# A minibinder against a bacterial DUF4258 domain-containing protein

Target sequence: MKVLQQMRQAIRQQKYRISSHANDEMADDFLEAADIENIIFTGKIMRKFTHDPRGARYEVLGDTMDSRRAYAVCRLLASGTFLIITAYVEEKR

Starting binder sequence: DRLREFRRALRRIRREYSPLLDESPDPAAVWAAMARTLADKLDEAARSGLGLTPEDAAELRARAAELFPRQPPSFEGIDVVFDQILAQVRRLD

The site on the DUF4258 domain-containing protein combined an acidic helical face (H21, D24, E25, D28, D29), nearby Y88 and E91, and a strand-and-loop region from R47 to R57. The 93-residue binder faced the acidic side with arginines on helix 1, while its P19, D22 and part of helix 4 met the strands and loop.

All structures and outcomes here were computed, not measured, and real binding may differ. Each variant was made from the incumbent, the best design so far, and only improvements were carried forward.

## E76W and D79Q

Binder E76 grazed target R54, and D79 formed salt bridges with target R54 and R57. With E76W and D79Q, the design was likely a poorer binder than the incumbent. W76 packed against target D52, R54 and I85, and Q79 hydrogen-bonded to target H21. These gains apparently did not repay the loss of D79's bridges and of binder D22's hydrogen bonds to target H51.

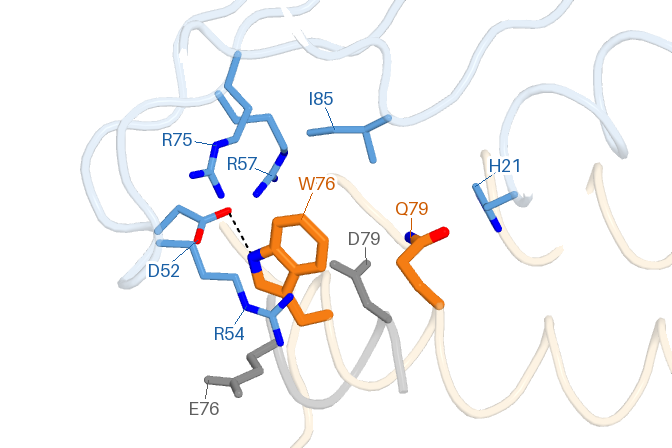
E76W and D79Q (old side chains gray, new orange) with target H21, D52, R54, R57 and I85 (blue). In every panel, a dashed line is a polar contact in that particular model; the text counts only contacts that most of the models share.

## R11K and L86F

Binder R11 lay against target E25 and paired with D28; binder L86 had no steady contact. When R11K and L86F were modeled, the complex was greatly destabilized. No reliable binding arrangement emerged. Lysine may have been a poor replacement for arginine's broad guanidinium group, though F86 could also have been responsible.

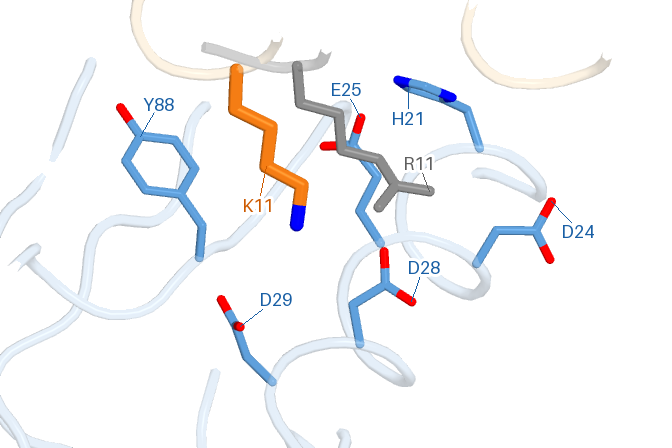
R11K with target E25 and D28.

## F75S and E76W

Binder F75 rested on target F49 and D52, while E76 skimmed target R54. Compared with the incumbent, F75S and E76W produced about equivalent predicted binding. S75 scarcely reached the target, but W76 lay against target R54, perhaps offsetting the lost phenyl ring.

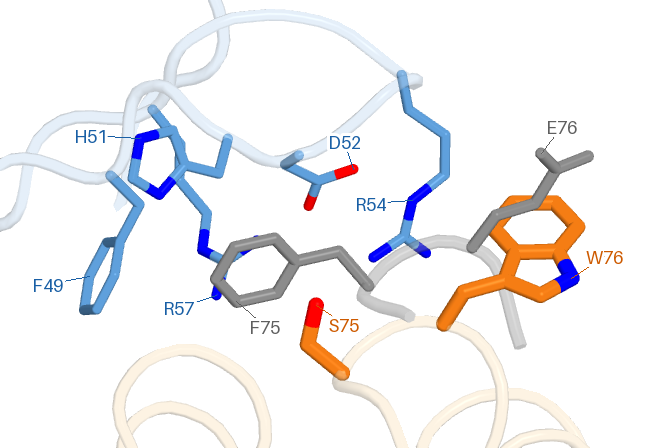
F75S and E76W with target F49, D52 and R54.

## R14K and E76Y

Binder R14 and E76 only brushed target H21 and R54, respectively. R14K and E76Y gave a predicted better binder, which became the incumbent. Both new side chains remained peripheral, so the contacts did not explain the gain.

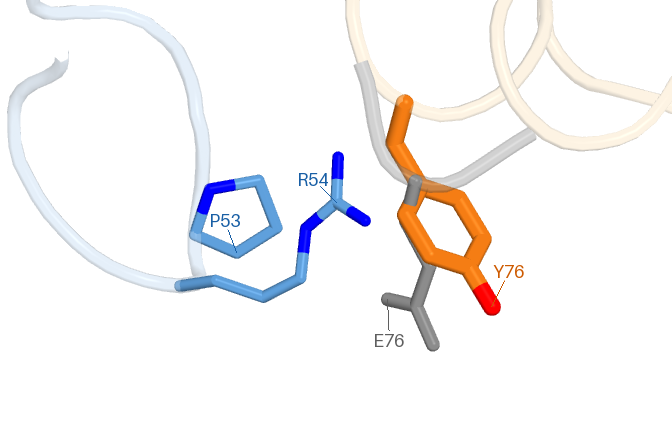
E76Y with target P53 and R54.

## K14R and A65E

Binder K14 grazed target H21, and A65, on helix 3, had no lasting contact. When K14R and A65E were modeled, the complex was destabilized. R14 gained a salt bridge to target E25 and E65 stayed unengaged, leaving the cause unclear.

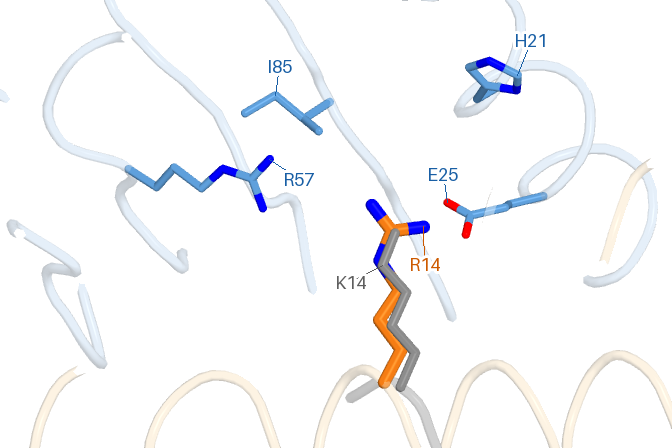
K14R with target H21 and E25.

## R7Q and E23P

On binder helix 1, R7 paired with target D28 and E23 with target R47. R7Q and E23P produced far looser predicted binding than the incumbent. The binder could not be placed reliably. Each substitution removed a complementary charge, and proline may also have distorted the helix.

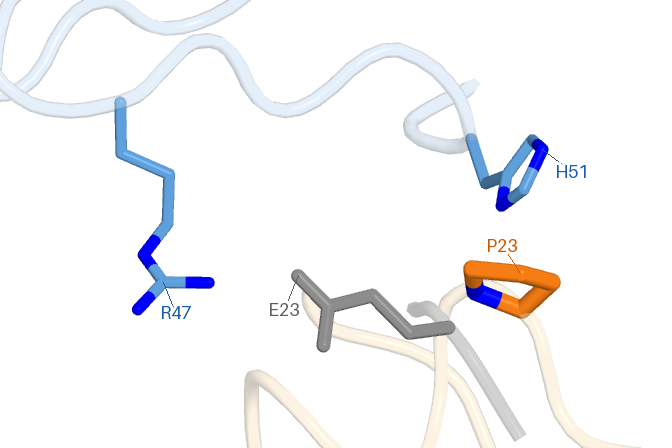
E23P, overlaid on the incumbent's pose, with target R47 and H51.

## D22E and F75L

Binder D22 touched target F49 and hydrogen-bonded to H51; binder F75 contacted target F49, D52 and R57. D22E and F75L yielded a predicted better binder, and both were kept. E22 bonded to the backbone of target H51 and D52 and formed a salt bridge with R57, while L75 rested on target D52. Either the new bridge or leucine's fit could have helped.

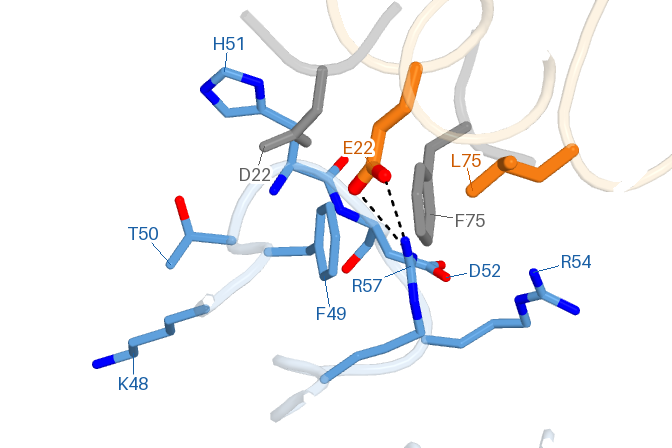
D22E and F75L with target F49, H51, D52 and R57.

## R4A and R90E

Binder R4 lay against target D28 and F30 and hydrogen-bonded to the D28 backbone; binder R90 paired with target D24. When R4A and R90E were modeled, the complex was severely destabilized, with no dependable geometry. Alanine could not supply that hydrogen bond, and E90 probably repelled target D24.

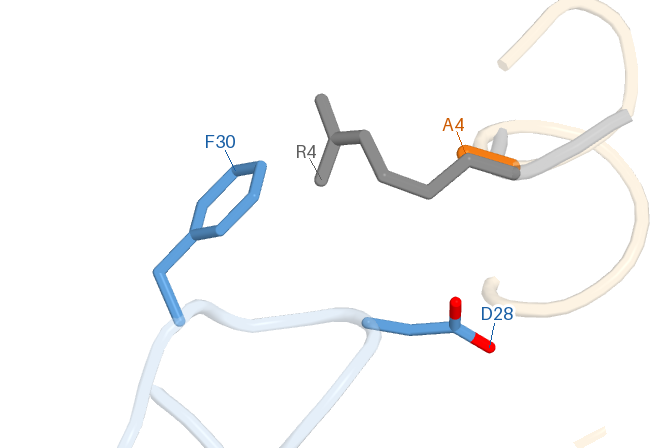
R4A, overlaid on the incumbent's pose, with target D28 and F30.

## R12W and E22Q

Binder R12 had no steady partner in the incumbent, whereas E22 engaged target H51, D52 and R57. R12W and E22Q produced much looser predicted binding. The binder's placement became uncertain, possibly because neutral glutamine gave up the salt bridge to target R57, or because tryptophan reduced helix 1's positive charge.

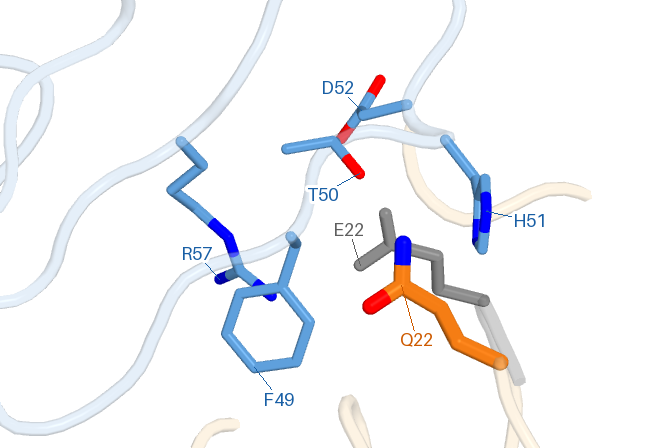
E22Q with target H51, D52 and R57.

## R8H and E23R

Binder R8 touched target D28 and paired with D29; binder E23 paired with target R47. R8H and E23R gave what was predicted to be a far poorer binder, lacking a settled position. Histidine, shorter and mostly neutral, probably lost the ion pair, while R23 would have faced a like charge.

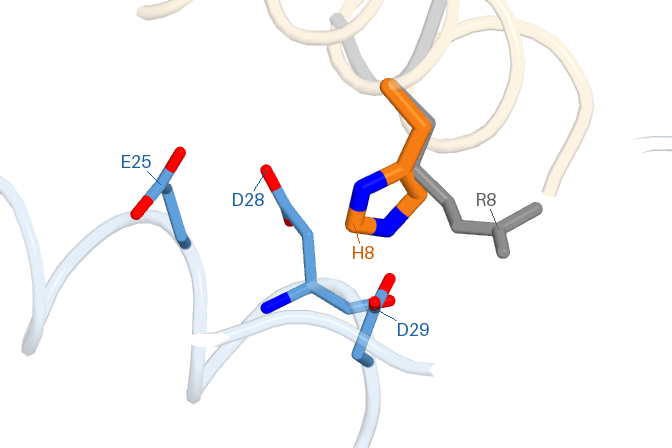
R8H, overlaid on the incumbent's pose, with target D28 and D29.

## R15E and E23S

Binder R15 rested on target Y88, and E23 bridged to target R47. When R15E and E23S were modeled, the complex was strongly destabilized, and its contacts could not be assigned. Glutamate plausibly suffered repulsion near target E25, and serine could not sustain a salt bridge.

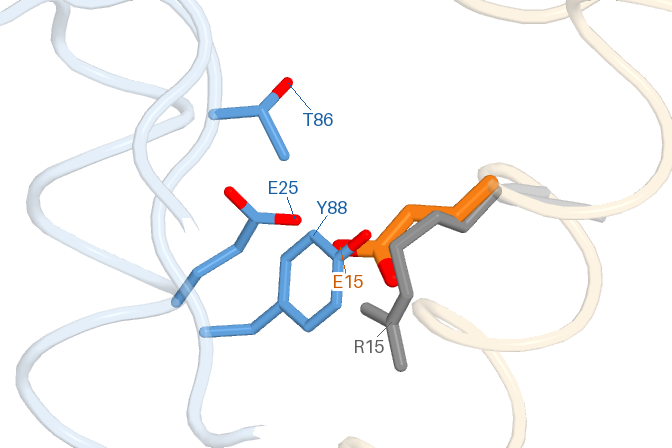
R15E, overlaid on the incumbent's pose, with target E25 and Y88.

## R4Q and R15S

Binder R4 contacted target D28 and F30, and R15 leaned on target Y88. R4Q and R15S produced far looser computed binding than the incumbent. No trustworthy arrangement remained, suggesting that removing these arginines together was costly even without introducing an acid.

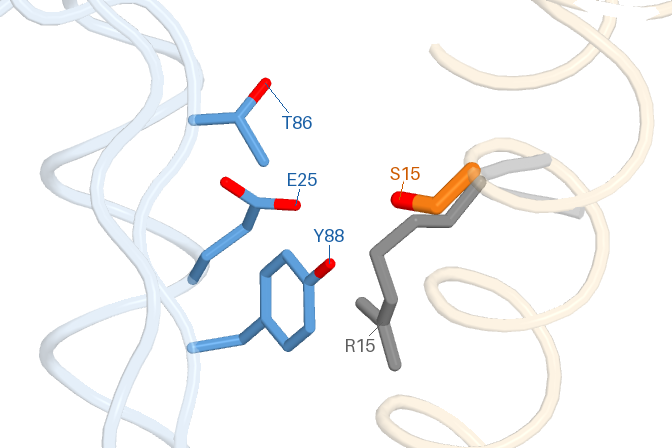
R15S, overlaid on the incumbent's pose, with target E25 and Y88.

## E22D and Y76E

Binder E22 held the target's loop backbone and R57 but sat near acidic D52; binder Y76 had no steady contact. The reversions E22D and Y76E made a predicted better binder, the new incumbent. D22 packed against target F49 and H51 and hydrogen-bonded to the T50 and H51 backbone and the H51 side chain. E76 touched target P53 and paired with R54, and binder L75 gained contact with target F49. The shorter acid may have suited the loop alongside L75, although the new salt bridge could equally have contributed.

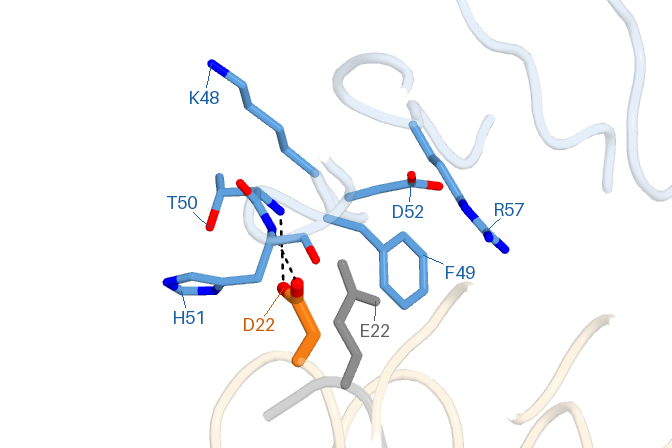
E22D with target F49, T50, H51 and D52.

## R11N and R12Y

Binder R11 contacted target E25 and bridged to D28; binder R12 now paired with target E91. When R11N and R12Y were modeled, the complex was greatly destabilized. The binder found no clear position, probably because neutral side chains could not replace those ion pairs.

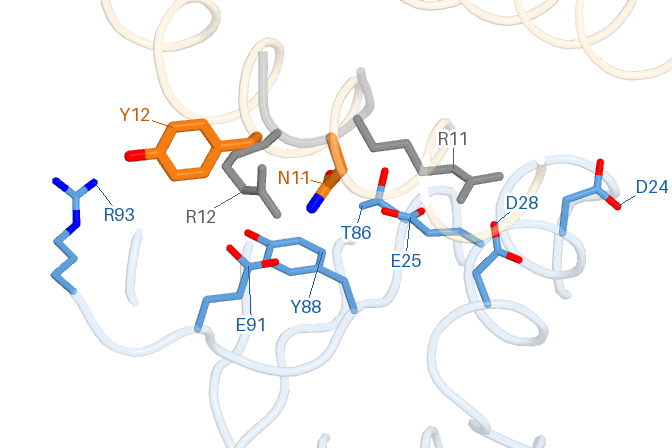
R11N and R12Y, overlaid on the incumbent's pose, with target E25, D28 and E91.

## R4L and L75V

Binder R4 lay against target D28 and bonded to its backbone; binder L75 touched target F49, D52 and R57. R4L and L75V produced looser predicted binding than the incumbent. L4 kept the packing without the hydrogen bond, and V75 reached only target R57. Since serine had been tolerated at position 75, albeit beside W76, losing R4 may have mattered more.

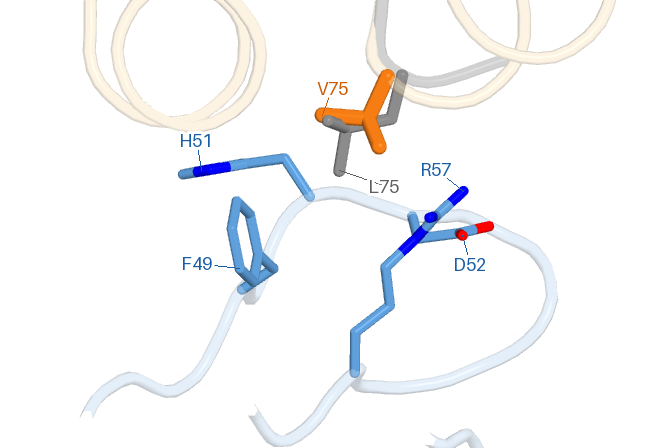
L75V with target F49, D52 and R57.

## R8H and R12S

Binder R8 paired with target D29 and E91, and binder R12 also with E91. R8H and R12S gave a design expected to bind far more poorly. Its placement was unresolved, plausibly because those acids had lost positive partners.

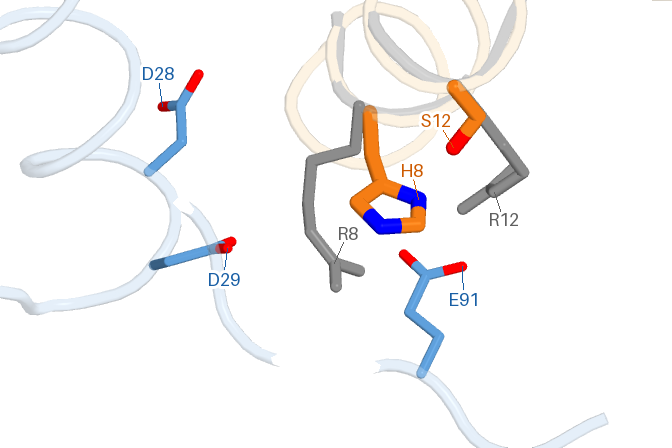
R8H and R12S, overlaid on the incumbent's pose, with target D28, D29 and E91.

## The final design and what the target favored

Best design: DRLREFRRALRRIKREYSPLLDESPDPAAVWAAMARTLADKLDEAARSGLGLTPEDAAELRARAAELFPRQPPSLEGIDVVFDQILAQVRRLD

This design, reached through E22D and Y76E, was predicted to bind far better than the start, with a confidently modeled interface. After the reversions, it differed from the start only by R14K and F75L.

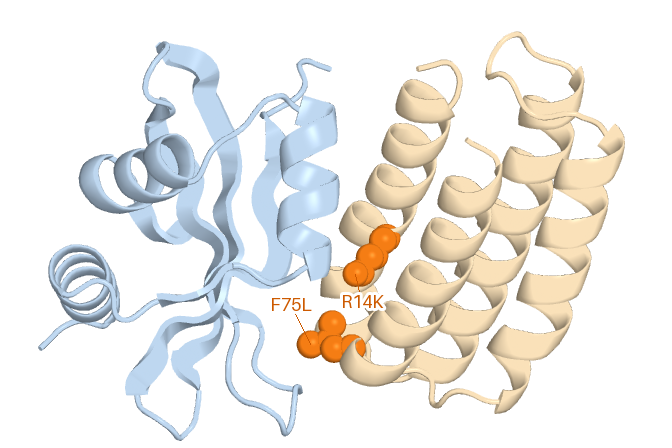
The final complex, with the target pale blue, the binder pale orange and the substituted side chains as orange spheres.

The predictions favored a row of arginines at binder positions 4, 7, 8, 11, 12 and 15, facing target E25, D28, D29, Y88 and E91. Every variant that replaced one fared worse, although each carried a second substitution. The target's basic residues were matched by binder acids: E23 against R47, E76 against R54, and D79 against R54 and R57. Binder D83 and R90 added polar contacts with target H21 and D24.

At the target's strand and loop, the best model used binder P19 and L75 for packing against F49, and aspartate at position 22 for hydrogen bonds to T50 and H51. Lysine appeared preferable at binder position 14, for reasons the contacts left open. The predictions argued against thinning the arginine row, neutralizing or reversing the charges at positions 22, 23, 79 and 90, or assuming that an extra salt bridge or a larger side chain must help.